Tuning a minibinder against the cytochrome c oxidase copper chaperone

The target, a eumetazoan cytochrome c oxidase copper chaperone: MDSGTSKEISQAPSTPINSGTATEKPKCKACCACPETKRARDQCIVERGEENCSALIEAHKICMRSAGFNI

The starting binder, 89 residues long: SEEERKGLRYMRFLEREQGEEEVRRISSRLIRILRAMPPSRRMAREMLEIPESPQALIGLLMGLLAIMRREDPRVARWIAEMLRIIRAQ

Modelled complex:
Amino acid sequence: MDSGTSKEISQAPSTPINSGTATEKPKCKACCACPETKRARDQCIVERGEENCSALIEAHKICMRSAGFNI
Amino acid sequence: SEEERKGLRYMRFLEREQGEEEVRRISSRLIRILRAMPPSRRMAREMLEIPESPQALIGLLMGLLAIMRREDPRVARWIAEMLRIIRAQ
Repeated sequence: MDSGTSKEISQAPSTPINSGTATEKPKCKACCACPETKRARDQCIVERGEENCSALIEAHKICMRSAGFNI
Repeated sequence: SEEERKGLRYMRFLEREQGEEEVRRISSRLIRILRAMPPSRRMAREMLEIPESPQALIGLLMGLLAIMRREDPRVARWIAEMLRIIRAQ
């Protein structure tokens, strides 16, 4: 009747800390991220037109991706 | 005019990047403010908080000027005055 136990349950649910989520920013939405590149992009597009601003458009996209946004 | 054309092109860029609903929401808020009060320096400063930069506000107002010139010329004149106030700062 008795079957040997082959398991250990010395596993307590510990509180593993995920880095990067312990601090909360008051405002960190896509519309608010990367304000410096957003301002440069917008200034260029308003003054010169989108077709003349691809480097600044790409720079803003790179900044957004670095901040963890998709695209 | 060229200014209006630049503004409309900027608005179309924003629509592709942020979606038509978001641009409409921001535009409606700006127009509602302009209808409620005559343009002033205080109003210009408050409007800068909506699109988060003076460049974005200028671009949106330039495109809205083109749109409102046909739909509500009184509001279009107020947009033109707001642009002058913002640029003088």

The site is a mostly helical stretch of the target, where hydrophobic Ile45 and Val46 sit among charged residues: Lys38, Arg39, Arg41 and Asp42 toward one end, and Glu47, Glu50 and Glu51 toward the other. The binder meets it with helix 1, helix 4 and the loop before helix 4. All structures and outcomes here are computed, not measured.

Each step makes substitutions in the incumbent, the best binder so far, and is judged against it. Residues belong to the binder unless I assign them to the target.

Step 1 is Lys6→Asn/Tyr10→His/Gly59→Tyr. In helix 1, Lys6 hydrogen-bonds to the backbone of target Glu47, while Tyr10 hydrogen-bonds to target Asp42 and lies against target Ile45 and Val46. Gly59, in helix 4, grazes target Val46. If these substitutions are made, the binder is predicted to bind far worse. No reliable pose emerges, but a smaller, more polar histidine plausibly covers the hydrophobic patch less well than tyrosine.

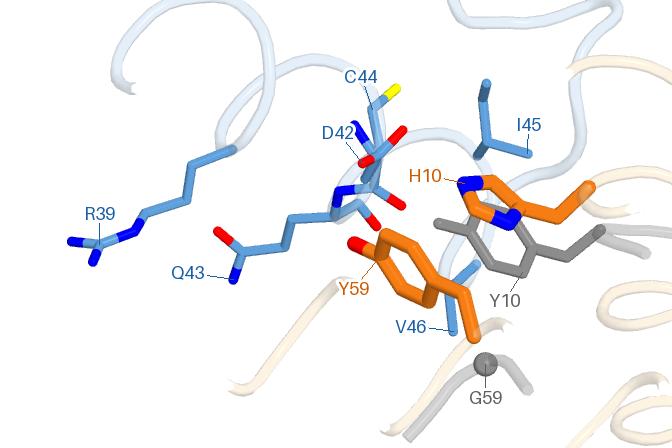
Tyr10→His and Gly59→Tyr near target Asp42, Ile45 and Val46, with old side chains gray, new ones orange and target residues blue. Only one of the repeated predictions is pictured each time, with dashes for its possible hydrogen bonds; the discussion ignores those that don't recur across predictions.

Step 2, Lys6→Met/Tyr10→Lys/Ala56→Arg, changes the same helix 1 pair plus a helix 4 alanine that brushes target Asp42. This is likely a far poorer binder than the incumbent. The model cannot place it with confidence, and losing the Tyr10 ring is again a reasonable suspect.

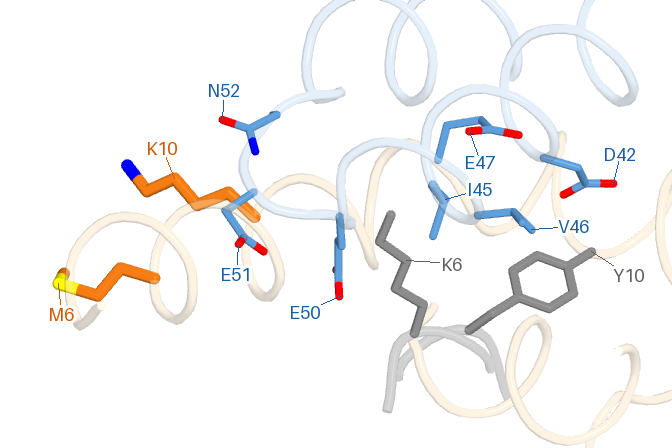
Tyr10→Lys and Lys6→Met, overlaid on the incumbent's pose, near target Asp42, Ile45, Val46 and Glu47.

Step 3 is Lys6→Arg/Pro54→Arg/Ile58→Arg. Lys6 has its hydrogen bond to the target backbone, whereas Pro54 and Ile58 in helix 4 make no lasting contact. Assuming the binder acquires these arginines, the complex is expected to be about as stable as before, so they are not kept. Arg6 skims target Val46 and Glu47, Arg58 skims the latter, and Arg54 stays clear. Elsewhere Glu17 gains a salt bridge to target Arg41, perhaps offsetting the lost hydrogen bond.

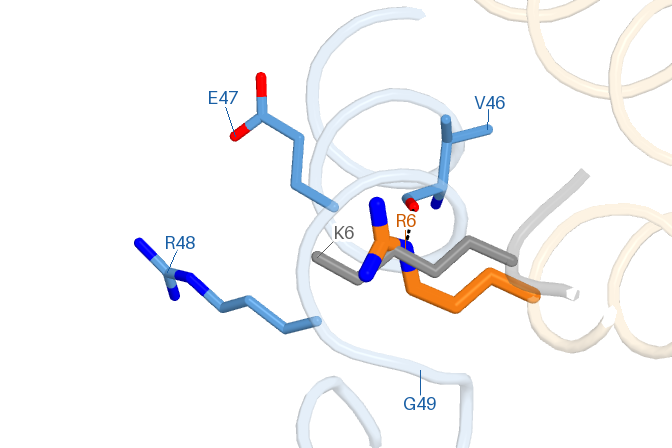
Lys6→Arg beside target Val46, Glu47, Arg48 and Gly49.

Step 4 is Arg16→Glu/Glu52→Thr/Ala56→Asp. Arg16 in helix 1 forms a salt bridge with target Glu50, Glu52 in the loop forms one with target Lys38, and Ala56 sits by target Asp42. With these changes, predicted binding is far weaker, and there is no trustworthy pose. Electrostatics is the probable cause, since the salt bridges are removed and new acids land where they would face target acids.

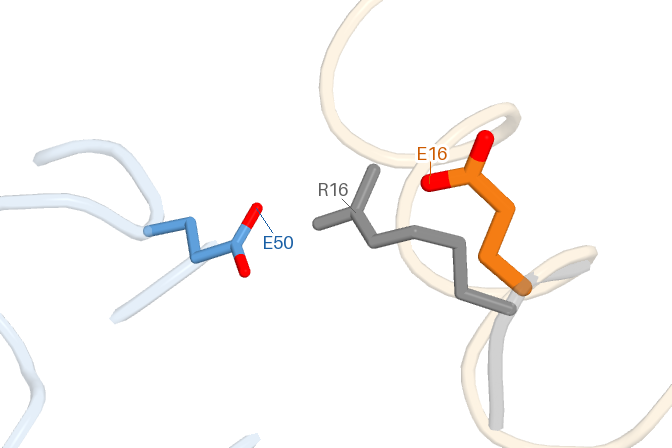
Arg16→Glu, overlaid on the incumbent's pose, opposite target Glu50.

Step 5 is Arg9→Pro/Arg16→Leu/Gln55→Ile. Arg9 in helix 1 pairs with target Glu51, Arg16 pairs with target Glu50, and Gln55 in helix 4 rests on target Arg39, Asp42 and Gln43. The result is likely a much poorer binder. It finds no convincing pose, possibly because nonpolar side chains cannot satisfy these polar partners and proline strains the helix.

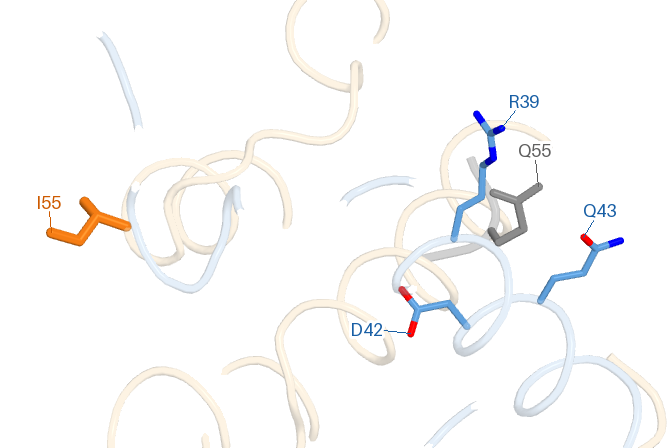
Gln55→Ile, overlaid on the incumbent's pose, with target Arg39, Asp42 and Gln43.

Step 6 is Lys6→Arg/Ser53→Asp/Gly59→Phe. Lys6 reaches the backbone of target Glu47, Ser53 in the loop just meets target Arg39 and Asp42, and Gly59 grazes target Val46. Assuming the binder takes these on, the complex is predicted to be more stable, and this becomes the incumbent.

Phe59 now lies across target Asp42, Gln43 and Val46. Arg6 leans on target Val46 and forms a salt bridge with target Glu47, while Asp53 pairs with target Lys38 despite the nearby like charge of target Asp42. The pose shifts, bringing Arg9 onto target Ile45 and Val46, with a hydrogen bond to the latter's backbone. In exchange, Tyr10 leaves target Ile45, Phe13 in helix 1 leaves target Ile57, and Gln55 leaves target Asp42. Filling the space over a glycine with a ring is an appealing explanation, but the new salt bridges could matter as much.

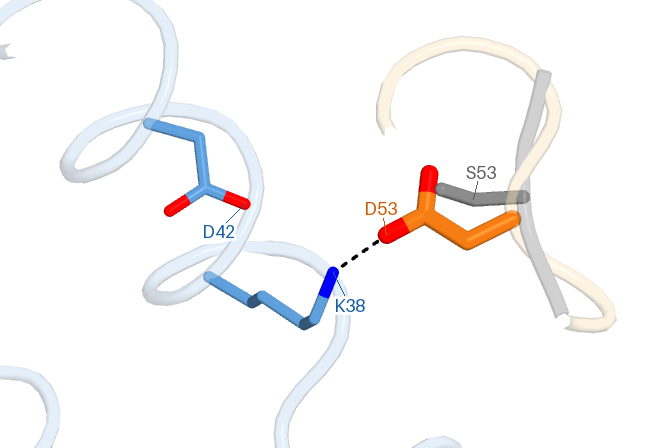
Ser53→Asp, with the two binders superimposed, near target Lys38 and Asp42.

Step 7 is Arg6→Lys/Phe13→His/Phe59→His. Arg6 and Phe59 have the contacts just described, and Phe13 sits against target Arg41, Ile45 and Glu50. If this set goes in, the binder is expected to bind far worse. No dependable pose remains, which suggests that histidine is too small or polar to replace one or both phenylalanines.

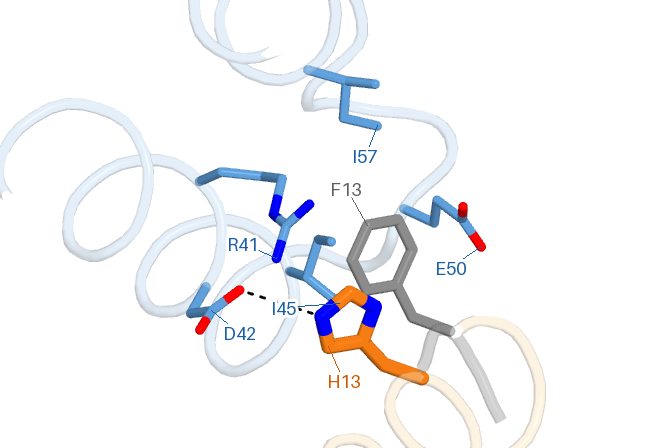
Phe13→His among target Arg41, Ile45, Glu50 and Ile57.

Step 8 is Arg6→His/Arg16→Lys/Phe59→Met. The arginines pair with target Glu47 and Glu50 respectively, and Phe59 covers the target helix around Val46. Here we likely have a far poorer binder than the incumbent. Its placement is uncertain, so contacts cannot say why, though keeping the charge at 16 and the hydrophobicity at 59 is not enough in this combination.

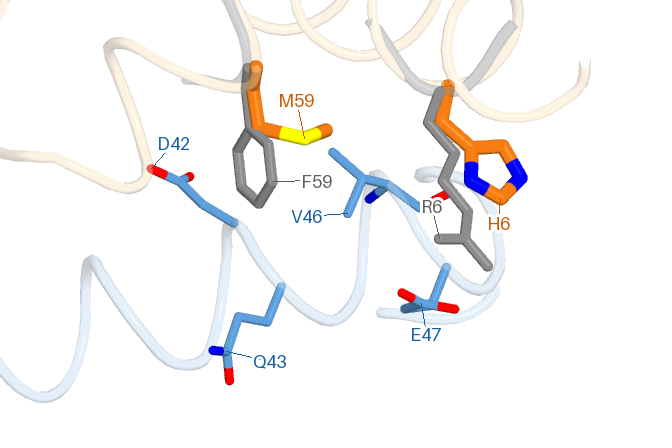
Phe59→Met and Arg6→His, overlaid on the incumbent's pose, with target Asp42, Gln43, Val46 and Glu47.

Step 9, Arg6→Phe/Tyr10→Asn/Phe13→Arg, runs along helix 1, where Arg6 meets target Val46 and Glu47, Tyr10 meets target Asp42 and Val46, and Phe13 covers target Ile45. With these in place, the modelled complex is far less stable and has no clear pose. Presumably a ring at 6 cannot make up for polar replacements at 10 and 13.

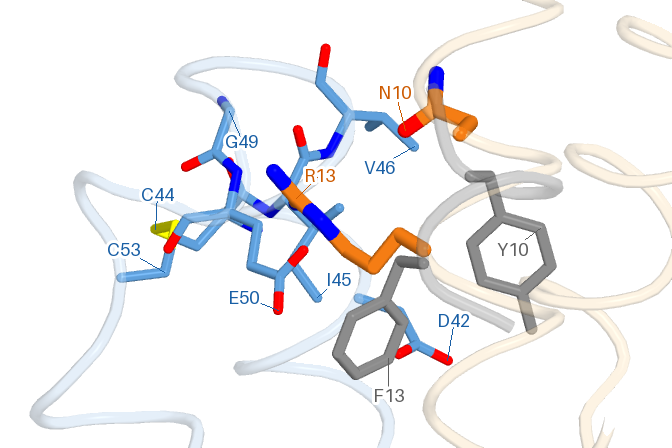
Phe13→Arg and Tyr10→Asn, overlaid on the incumbent's pose, near target Asp42, Ile45, Val46 and Glu50.

Step 10 is Arg9→Pro/Glu52→Gln/Phe59→Tyr. Arg9 lies along target Ile45, Val46 and Gly49, Glu52 now only brushes target Cys32, and Phe59 spans target Asp42, Gln43 and Val46. If these are made, binding is predicted to be worse. Pro9 has no lasting contact, Gln52 still brushes the cysteine, and Tyr59 keeps target Asp42 and Val46 but loses target Gln43. I suspect the proline most, as it removes Arg9's packing and hydrogen bond and suits a helix poorly.

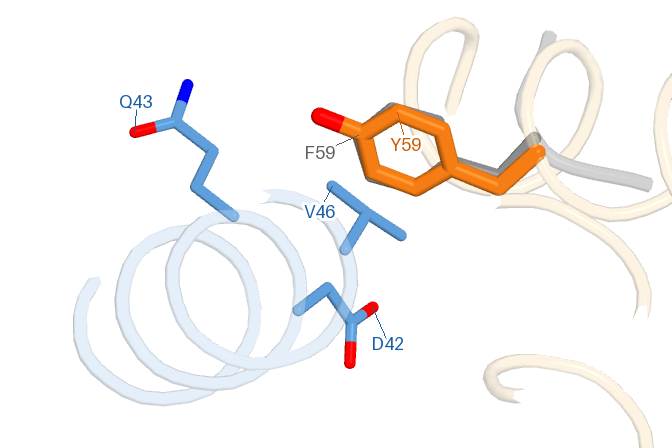
Phe59→Tyr beside target Asp42, Gln43 and Val46.

Step 11 is Glu17→Trp/Glu52→Val/Asp53→Trp. In the incumbent, Glu17 in helix 1 pairs with target Arg41, Asp53 pairs with target Lys38, and Glu52 grazes target Cys32. This one is likely a poorer binder. Trp17 reaches target Arg41, His60, Lys61 and Ile71, Trp53 lies on target Pro35, Lys38 and Arg39, and Val52 remains marginal. The added packing apparently does not repay the lost salt bridges.

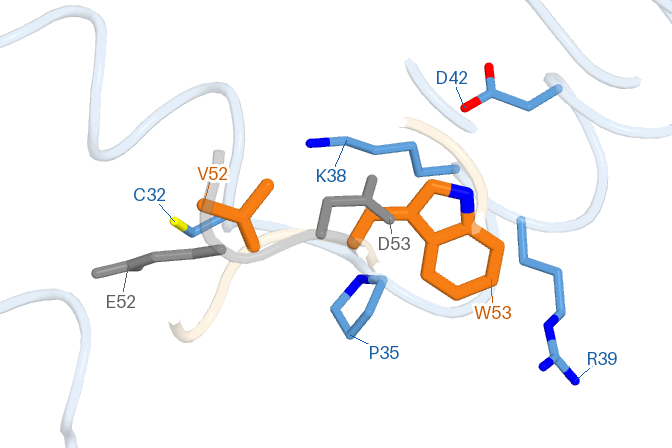
Asp53→Trp and Glu52→Val, with the two binders superimposed, near target Cys32, Pro35, Lys38 and Arg39.

Step 12 is Glu20→Arg/Met47→Leu/Trp78→Arg, in helices 2, 3 and 5, where none of the old residues steadily touches the target. Assuming the binder acquires them, the complex is predicted to be more stable, and all three are carried forward. The new residues make no steady contact either, so contacts do not explain the gain. An effect on the binder's fold or overall charge is possible.

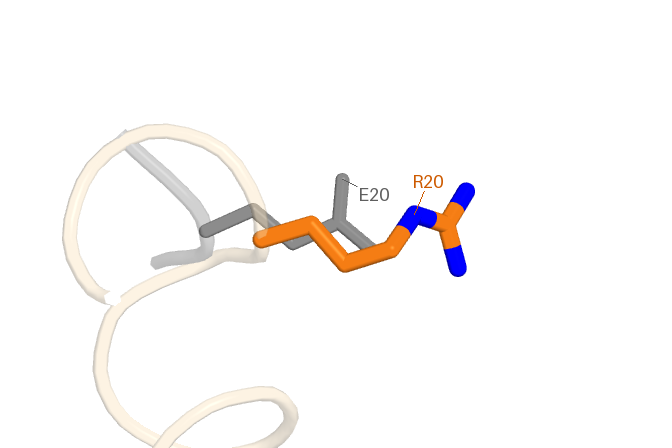
Glu20→Arg, with no target residue near enough to be drawn.

Step 13 is Phe13→Leu/Asp53→Tyr/Phe59→Ile. Phe13 sits on target Arg41, Ile45 and Glu50, Asp53 pairs with target Lys38, and Phe59 covers target Asp42, Gln43 and Val46. If they are replaced this way, the binder is expected to bind far worse. Leu13 keeps only target Arg41, Tyr53 holds nothing steadily, and Ile59 sits on target Ile45 and Val46. The pose shifts: Tyr10 regains target Ile45 and Gln18 meets target Ala30 and Cys31, but Arg6 and Arg9 lose target Val46. Branched aliphatic side chains may not seat the binder as flat rings do, and the lost salt bridge may add to the cost.

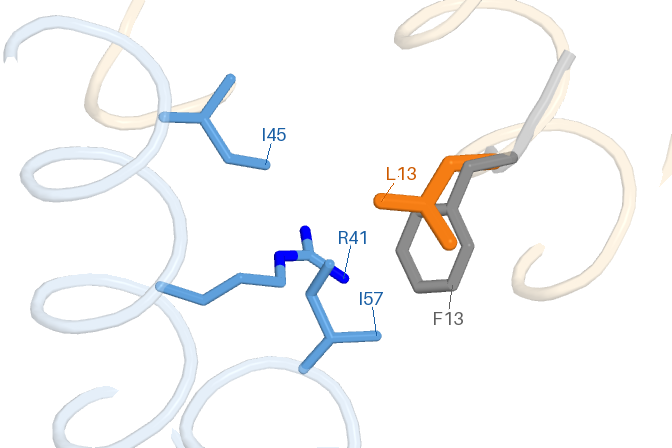
Phe13→Leu, with the two binders superimposed, near target Arg41, Ile45 and Ile57.

Step 14 is Arg6→Leu/Glu52→Gln/Gln55→His. In the current incumbent, Arg6 rests on target Val46, Glu52 pairs with target Lys29 and touches target Cys31, and Gln55 hydrogen-bonds to target Arg39 and Gln43. The variant is likely a poorer binder. Leu6 keeps the valine contact, Gln52 lies on target Cys31 and Cys32 without a salt bridge, and His55 meets target Lys38 and Arg39 and hydrogen-bonds to target Asp42. Asp53 no longer crowds that aspartate, but the polar contacts given up seem to be worth more.

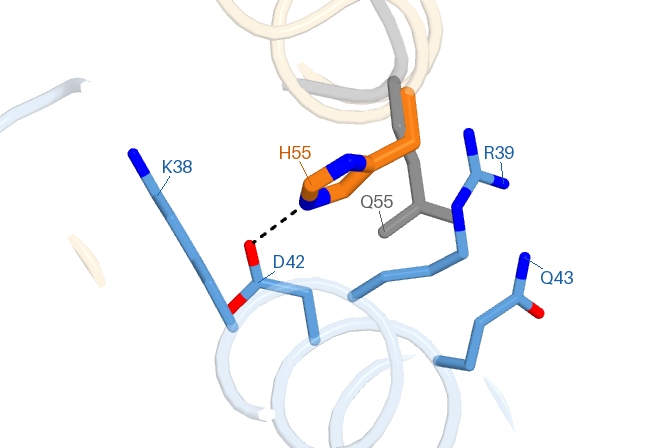
Gln55→His among target Lys38, Arg39, Asp42 and Gln43.

Step 15 is Arg6→Lys/Ser27→Val/Ile50→Val. Arg6 touches target Val46, while Ser27 in helix 2 and Ile50 in helix 3 have no steady target partner. Given these substitutions, the complex is expected to be about as stable as before, and the incumbent stays. Lys6 keeps target Val46 and pairs with target Glu47, and the new valines remain off the interface. Lysine thus seems acceptable at 6, which points to the histidines as the trouble in step 7.

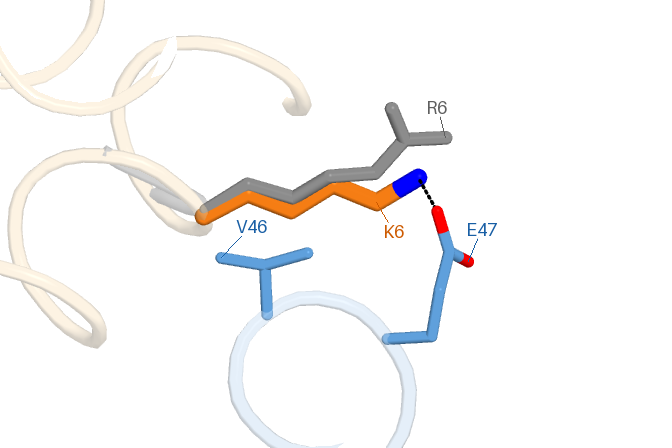
Arg6→Lys, with the two binders superimposed, beside target Val46 and Glu47.

Step 16, Arg6→Glu/Glu52→Asp/Gln55→Val, revisits Arg6 on target Val46, Glu52 on target Lys29 and Cys31, and Gln55 on target Arg39 and Gln43. If it is made, predicted binding is far worse. Glu6 still touches the valine, Asp52 keeps only the cysteine, and Val55 loses contact. Phe13 regains target Ile57, but Glu17 parts from target Arg41. Aspartate may be too short to reach the lysine, and valine's side chain cannot make glutamine's hydrogen bonds.

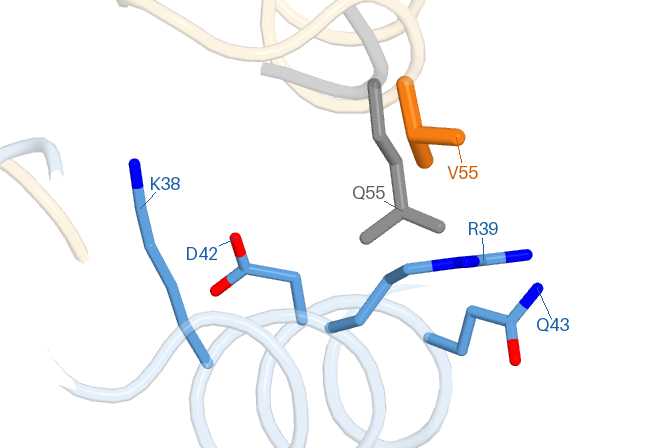
Gln55→Val near target Lys38, Arg39, Asp42 and Gln43.

Step 17 is Arg9→Asp/Phe13→Met/Asp53→Glu. Arg9 hydrogen-bonds to the backbone of target Val46 and shares target Ile45 with Phe13, while Asp53 pairs with target Lys38. This is likely a far poorer binder than the incumbent. There is no reliable pose to inspect, but a short acid at 9 would face the acidic end of the site, and position 13 loses its ring.

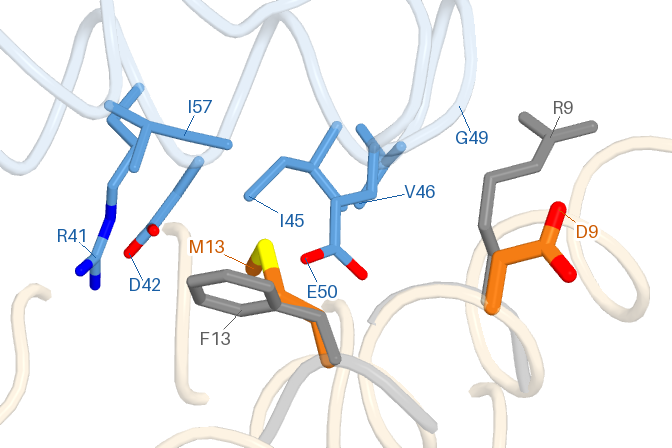
Phe13→Met and Arg9→Asp, overlaid on the incumbent's pose, near target Arg41, Ile45, Val46 and Glu50.

The best design overall comes from step 12 and carries Lys6→Arg/Glu20→Arg/Met47→Leu/Ser53→Asp/Gly59→Phe/Trp78→Arg. It is predicted to bind far better than the start, with a confidently modelled interface.

Its sequence: SEEERRGLRYMRFLEREQGREEVRRISSRLIRILRAMPPSRRMARELLEIPEDPQALIFLLMGLLAIMRREDPRVARRIAEMLRIIRAQ

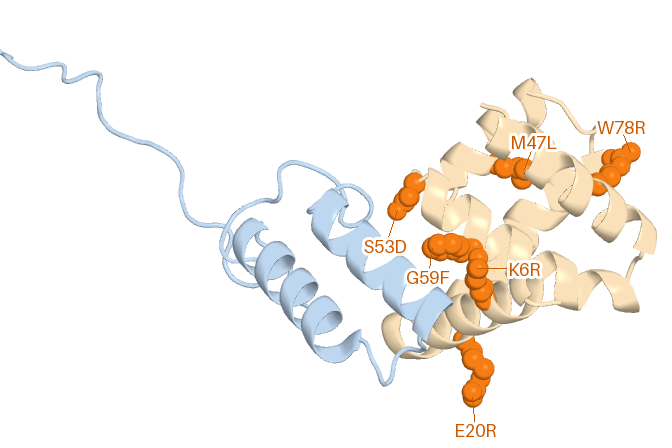
The whole final complex, target pale blue and binder pale orange, with side chains that differ from the start as orange spheres.

For this target, the predictions favor an aromatic center: Tyr10 and Phe59 over target Asp42 and Val46, and Phe13 over target Ile45. Beside it they favor long basic side chains, with Arg9 along target Ile45 and Val46 and either arginine or lysine at 6. Around the rim they favor matched polar partners: Arg16 for target Glu50, Glu17 for target Arg41, Glu52 for target Lys29, Asp53 for target Lys38, and Gln55 for target Arg39 and Gln43. Positions away from the interface are also worth exploring.

The predictions disfavor polar or aliphatic stand-ins for the central rings, proline in helix 1, acids facing the target's glutamates, and hydrophobic replacements for the rim's salt bridges and hydrogen bonds. Since every step changes three residues together, these preferences are inferred from combinations and are less certain for any single position.